# Fitting a minibinder to a mixed aromatic and polar face of an esterase

A protein surface that mixes aromatic rings with charged groups poses a problem of compensation. Covering the rings is generally favorable, but each polar group buried with them loses water and needs a new partner. The site considered here, on an esterase from Phascolarctobacterium, was such a surface.

Target sequence, possibly one domain of the enzyme: MKVNYQGNRDAKIVLLQIIGEHELPFIEEELSHIKAITQSTDFLFITVQVDSWNDDLSPWMAEPIFGDAAFAGNAEKLLTRIKNEVIVPLLSEHQDIKIFAGGYSLAGLFVLWAAYQTNLLEGIAAVSPSVWFPKFVDFVHNNKILTNRVYLSLGDKEAKTRNQILSQVANDIYDVYCSLRDHRLSSILVWNEGSHFKEPALRMAKGFAWLMNNEKIHS

Starting minibinder, 69 residues in three helices: GVEQADLDELYALGLRFLREAYAADENDPEAMNASFQALDKRAEELSQTKGYTFNQIFQALKAKYLAEQ

Predicted starting complex, target first:
Amino acid sequence: MKVNYQGNRDAKIVLLQIIGEHELPFIEEELSHIKAITQSTDFLFITVQVDSWNDDLSPWMAEPIFGDAAFAGNAEKLLTRIKNEVIVPLLSEHQDIKIFAGGYSLAGLFVLWAAYQTNLLEGIAAVSPSVWFPKFVDFVHNNKILTNRVYLSLGDKEAKTRNQILSQVANDIYDVYCSLRDHRLSSILVWNEGSHFKEPALRMAKGFAWLMNNEKIHS
Amino acid sequence: GVEQADLDELYALGLRFLREAYAADENDPEAMNASFQALDKRAEELSQTKGYTFNQIFQALKAKYLAEQ
């Protein structure tokens, strides 16, 4: 994994985004949107670029869903590396920081899964998350979330596909959202215009901006 | 489960959201979000007054939507 640090190293807010190489061109646009929405530059922004998209971000092994690429289920190894090499060092220097994790698509699935594995994340932004991933909704129903705040969003056209697994994604994300509401944590579900591929930088920025606002969604 | 009168009210509030989420009819995310927020707010109120879980409401809404296809 490749780790990059930008912004205010003394900030009390840390935004940690899990990315693929394909997302690198959009990072500066995303930061610009975060600053515009929040009217703040008072945060540290960290990217963790994974080496193998499907293998590092999947919670467990699965057969290919589209195309020929399977999933090796190495998410626990990746999370352990992020905790040891990024999160624990930051907490050692600044014990009063809040760490928000975010990710798009399969990285959105990873951060949502991570919210059930560790209590080191104050909140997560799972943006267009791959919640169609085999057995993931069952996992959510059978486990207790450890994170305080969850932002979920999905494009309003993402379920409009011939792929029978992907066509369930709107149902799957609503199912996940209802589980979060039944656990009475701070959560939101937002519907964005368009397909999976529309404006990923703006969509990620909206998620982080919501987390930074510290407002509770329900009481 | 969810009483029929409550289900009918929740369904009416969320109909735009359900159509946008499960069918290809409309593409107005502002209206979709407003419908979802109205549904979610009323679901919270009914959860507190009648003890429904959000999962019970979700399952009932899904079943009603599929039956009306």

None of these binders was made or assayed, so every structure and outcome is a prediction. Each candidate was built from the best design so far, called the parent, and compared with it.

## The face against the target helix

Candidate 1, Phe58Arg, outperformed the starting design in silico by a wide margin. Phe58, on binder helix 3, had rested against target Asn171, Tyr174, Asp175 and Cys178. Arginine kept the packing with Tyr174 and Cys178, hydrogen-bonded to the side chain and backbone of Asn171, and formed a salt bridge with Asp175. Its aliphatic stem probably stood in for the ring while its charged tip satisfied groups that phenylalanine could only cover. This candidate became the parent.

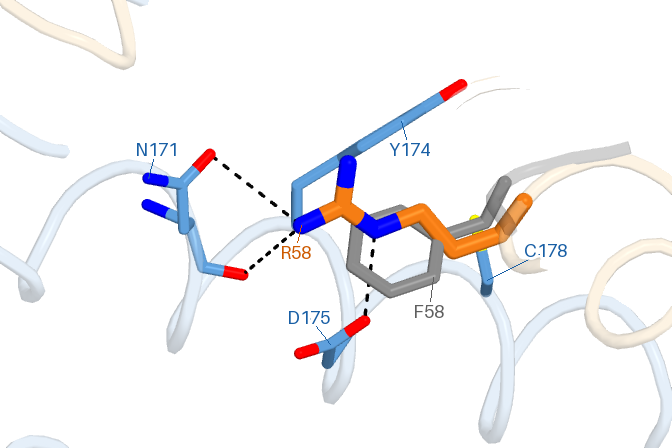
Phe58Arg, with the old side chain in gray, the new one in orange, and target Asn171, Tyr174, Asp175 and Cys178 in blue. Each close-up shows one of several predicted models, with close polar atoms joined by dashes; the text follows the consensus of the predictions, so the two can differ.

Candidate 2, Ala23Ser/Leu39Ser, ranked far worse. On binder helix 1, Ala23 had grazed target Ala159 and Lys160, and Ser23 made a backbone hydrogen bond to Lys160. On helix 2, Ser39 lost the leucine's light touch on target Tyr174. Replacing leucine with a small polar residue may have loosened the binder's own packing, but this pair did not separate the effects.

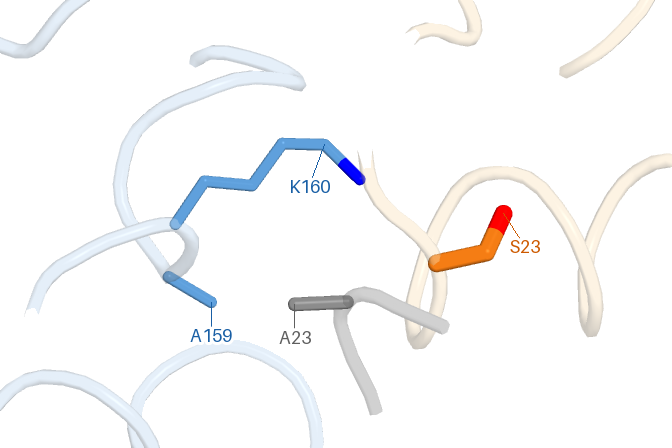
Ala23Ser beside target Ala159 and Lys160.

With Phe17Ser/Lys62Arg, candidate 3, the modelled interface deteriorated. Phe17, on binder helix 1, had lain against target Tyr174 and Trp191, whereas serine held no lasting contact. On helix 3, Lys62 had only skimmed target Asp175, and Arg62 hydrogen-bonded to Gln168 and leaned on Asn171. The lost aromatic packing plausibly outweighed these additions.

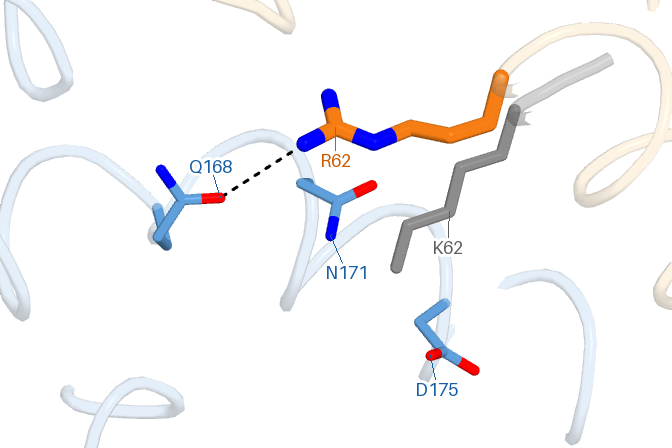
Lys62Arg with target Gln168, Asn171 and Asp175.

Leu61Val, candidate 4, was predicted to destabilize the complex. Leu61, on binder helix 3, had just reached target Tyr174, and the shorter valine did not. Binder Phe17 also lost its packing with Tyr174, and binder Tyr22 its packing with target Asn171. Although other contacts appeared, the pattern suggested that leucine helped to position neighboring interface residues.

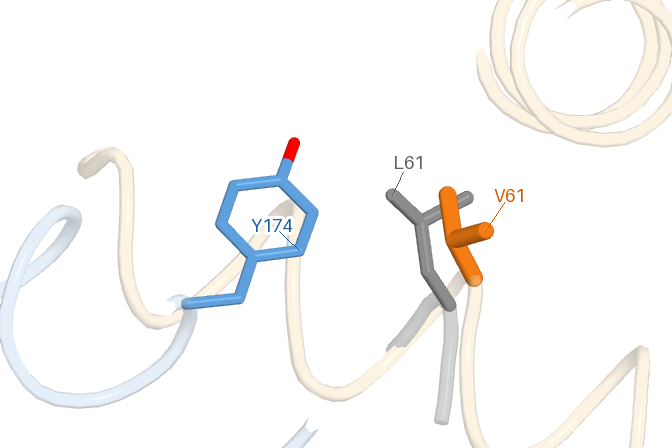
Leu61Val near target Tyr174.

Candidate 5 carried Tyr22Met/Asn27Leu and strongly underperformed the parent in silico. Tyr22, on binder helix 1, had rested on target Asn171, which methionine only brushed. In the following loop, Asn27 had lain against target Lys160, while leucine found no steady partner. Both mutations removed polar groups beside polar target residues, and either could have been responsible.

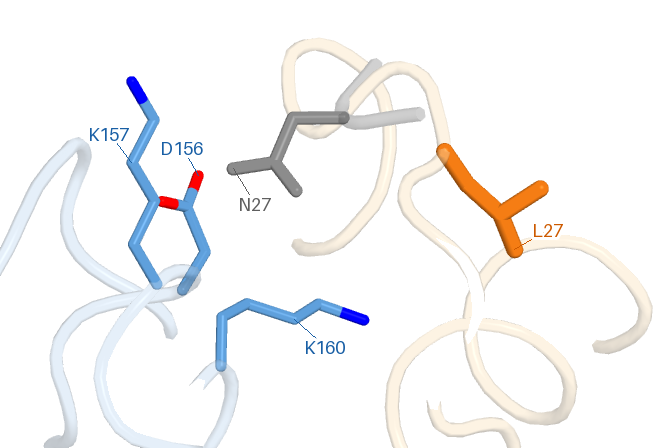
Asn27Leu with target Asp156, Lys157 and Lys160.

## Charged side chains on binder helices 2 and 3

Gln48Glu/Arg58Phe, candidate 6, ranked far below the parent. Position 48, on binder helix 2, had no persistent target contact with either side chain. Restoring Phe58 kept the packing on target Tyr174 and Cys178 but gave up the hydrogen bonds to Asn171 and the salt bridge to Asp175. Since candidate 1 had isolated the opposite exchange, this reversal was probably enough to explain the result.

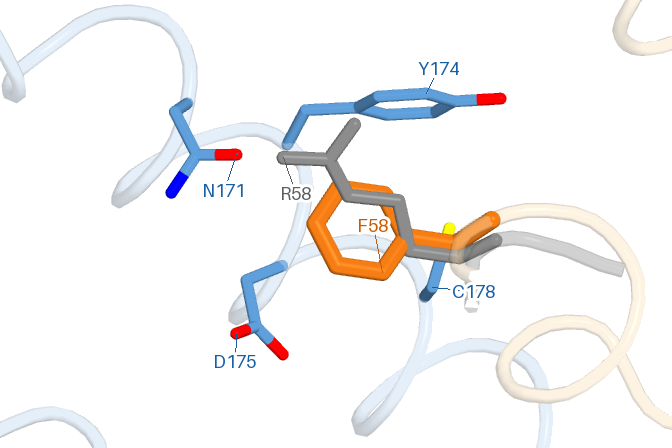
Arg58Phe among target Asn171, Tyr174, Asp175 and Cys178.

Candidate 7, Glu44Lys/Arg58Gly, was expected to reduce affinity sharply. Glu44, on binder helix 2, had formed a salt bridge with target Arg181, and lysine put a positive charge beside that arginine instead. Gly58 lost the polar bonds of Arg58 and scarcely reached target Tyr174 and Cys178. Repulsion, lost contacts and glycine's low helix propensity could all have contributed.

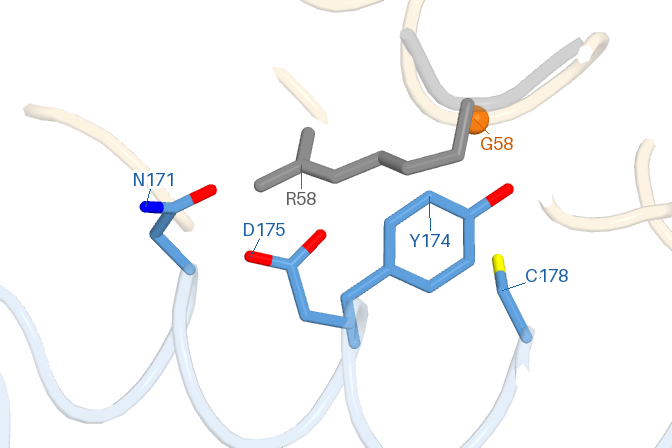
Arg58Gly with target Asn171, Tyr174, Asp175 and Cys178.

## The target loops and the Trp191 strand

Under Asn27Ala alone, candidate 8, the modelled interface deteriorated markedly. This binder loop residue exchanged its contact with target Lys160 for packing against Asp156 and Lys157. Elsewhere, binder Arg58 lost its hydrogen bond to the target Asn171 backbone, while binder Pro29 and Asn33 gained contacts. These shifts did not readily explain so large a drop. Asparagine may have supported the loop's shape, which would also fit the result with leucine in candidate 5.

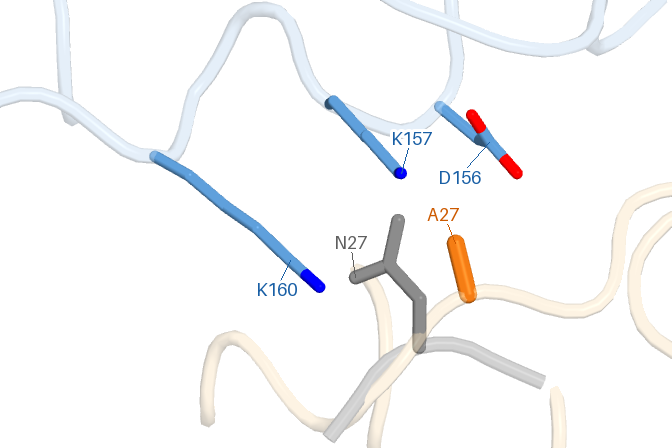
Asn27Ala beside target Asp156, Lys157 and Lys160.

Candidate 9, Phe17Val, was predicted to destabilize the complex substantially. Valine still met target Trp191 but no longer reached Tyr174, and binder Phe36 lost its own contact with Trp191. As with serine in candidate 3, a smaller side chain seemed unable to span the target's aromatic pair. The serine candidate had fallen less far, but its accompanying mutation prevented a direct comparison.

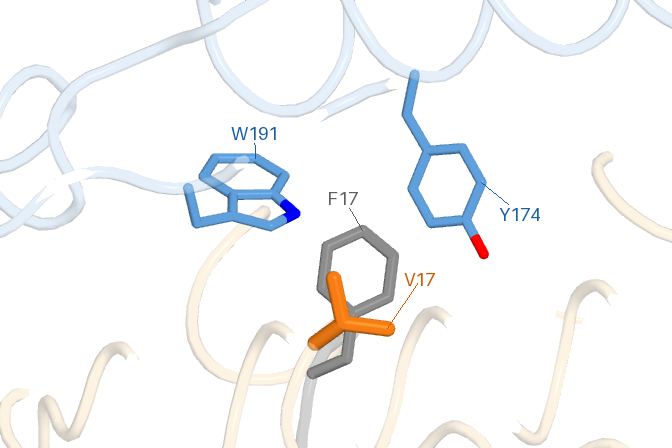
Phe17Val with target Tyr174 and Trp191.

Ala24Gly/Pro29Phe, candidate 10, ranked better than the parent. Pro29, early in binder helix 2, had touched target Asp156; phenylalanine kept that contact and extended across Trp191, Asn192 and Glu193. In the binder loop, Gly24 came lightly against target Lys160, where alanine had had no regular contact. The ring's broader coverage was a plausible cause, though neither mutation was tested alone. Both were carried forward with Arg58 as the new parent.

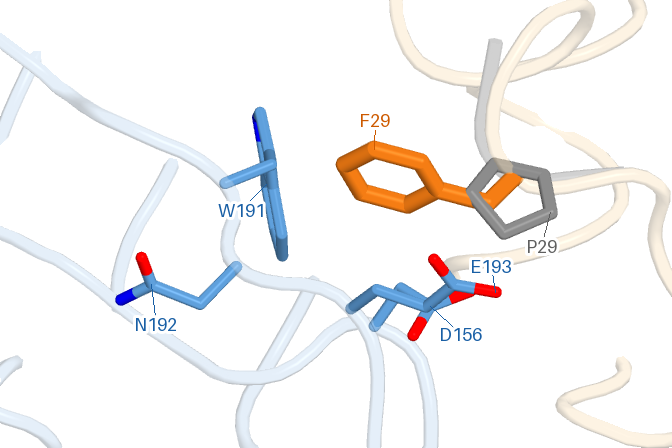
Pro29Phe with target Asp156, Trp191, Asn192 and Glu193.

Candidate 11, Ala23Ser, left the ranking essentially unchanged. In this parent, neither alanine nor serine at that helix 1 position engaged the target consistently. The result pointed toward Leu39Ser as the costly mutation in candidate 2, although the adjacent loop had since changed.

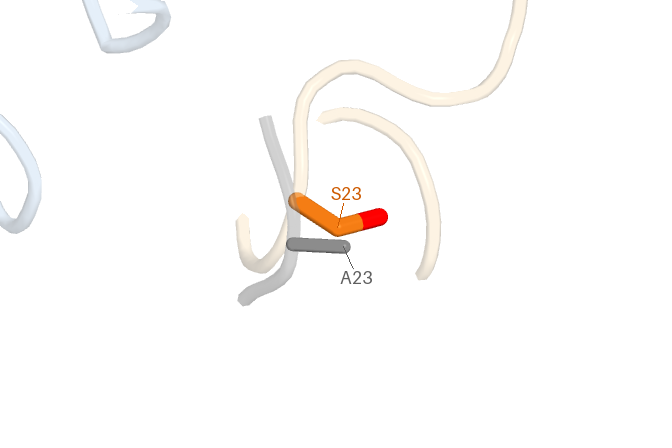
Ala23Ser, with no target residue close enough to be drawn.

Asn33Trp, candidate 12, performed about as well as the parent in silico. Asn33, on binder helix 2, had only grazed target Trp191, whereas tryptophan settled against Val190 and Trp191. Binder Gly24 and Asn55 gained contacts too, but binder Ala21 lost its hold on target Ala170 and Asn171, and binder Met32 left target Asp156. Gains and losses may have cancelled, and the mutation was not kept.

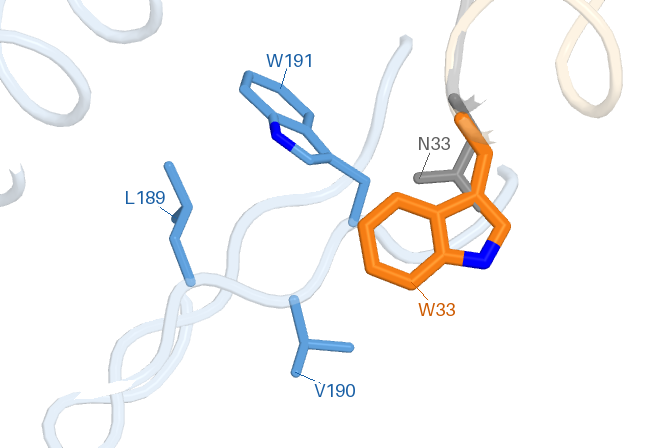
Asn33Trp beside target Leu189, Val190 and Trp191.

## The surface around target Tyr174 and Ala170

Candidate 13, Ala21Gly/Phe36Asp, ranked far worse. In the parent, Ala21 on binder helix 1 sat against target Ala170 and made a backbone hydrogen bond to Asn171. Phe36, on helix 2, nestled among target Tyr174, Tyr177, Leu189 and Trp191. The candidate could not be placed reliably on the target, so its contacts were unknown. A carboxylate would probably be costly in that largely nonpolar pocket, and glycine may also have weakened helix 1.

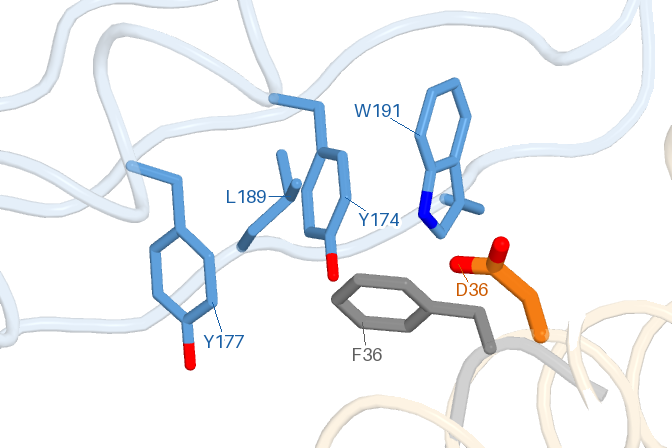
Phe36Asp, laid onto the parent's pose, with target Tyr174, Tyr177, Leu189 and Trp191.

Ala21Arg/Asn33Glu, candidate 14, was expected to reduce affinity. Arg21 stayed against target Ala170 but lost the backbone hydrogen bond to Asn171, and Glu33 gave up the faint contact with target Trp191. Binder Met32 also parted from target Asp156. A long side chain at position 21 may have disturbed the close approach of helix 1, though the glutamate could not be excluded as a cause.

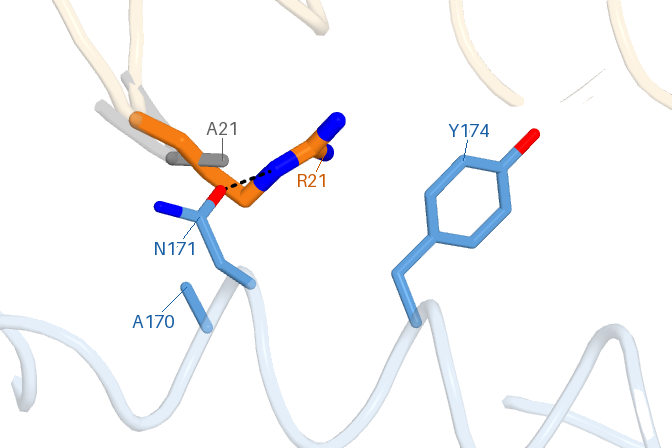
Ala21Arg near target Ala170, Asn171 and Tyr174.

Candidate 15, Phe17Tyr, underperformed the parent in silico. The ring still lay against target Tyr174 and Trp191, but binder Ala21 lost its contacts with target Ala170 and Asn171, and binder Arg58 lost a hydrogen bond to Asn171. Accommodating the added hydroxyl may have shifted these neighbors. Taken with serine and valine, this suggested that position 17 was closely matched to phenylalanine.

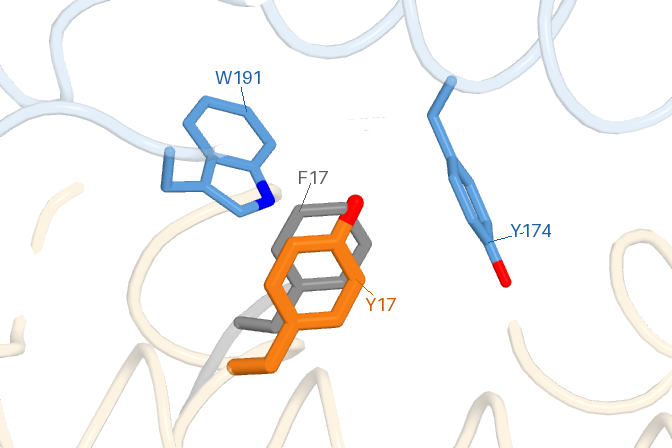
Phe17Tyr with target Tyr174 and Trp191.

## The interface as a whole

The best design overall was candidate 10, which differed from the start by Ala24Gly/Pro29Phe/Phe58Arg. It ranked far better than the starting design, and its interface was predicted with confidence.

Final sequence: GVEQADLDELYALGLRFLREAYAGDENDFEAMNASFQALDKRAEELSQTKGYTFNQIRQALKAKYLAEQ

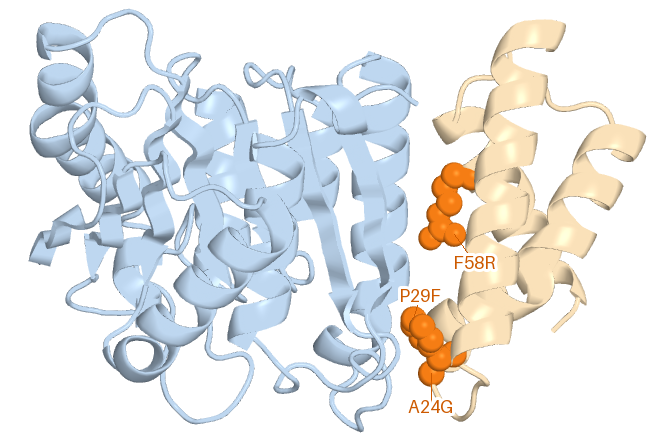
The whole final complex, with the target in pale blue, the binder in pale orange, and the side chains that differ from the start as orange spheres.

The predictions favored an aromatic center bordered by matched polar groups. Binder Phe17 spanned target Tyr174 and Trp191, and binder Phe36 occupied the adjoining pocket. Phe29, introduced together with Gly24, extended the coverage toward target Glu193. The clearest gain came from arginine at binder position 58, which combined packing with bonds to target Asn171 and Asp175. Binder Asp40 and Glu44 paired with target Arg181, and binder Tyr22 and Phe54 lay along the target helix, although none of these was varied alone.

The predictions also favored keeping binder Asn27 and Leu61 despite their modest contacts and, less certainly, Ala21 and Leu39. Serine at position 23 and tryptophan at 33 were tolerated without benefit. The models argued against shrinking or hydroxylating Phe17 and against replacing Arg58. On the evidence of paired mutations, they also disfavored an acid in the aromatic pocket and a positive charge facing target Arg181.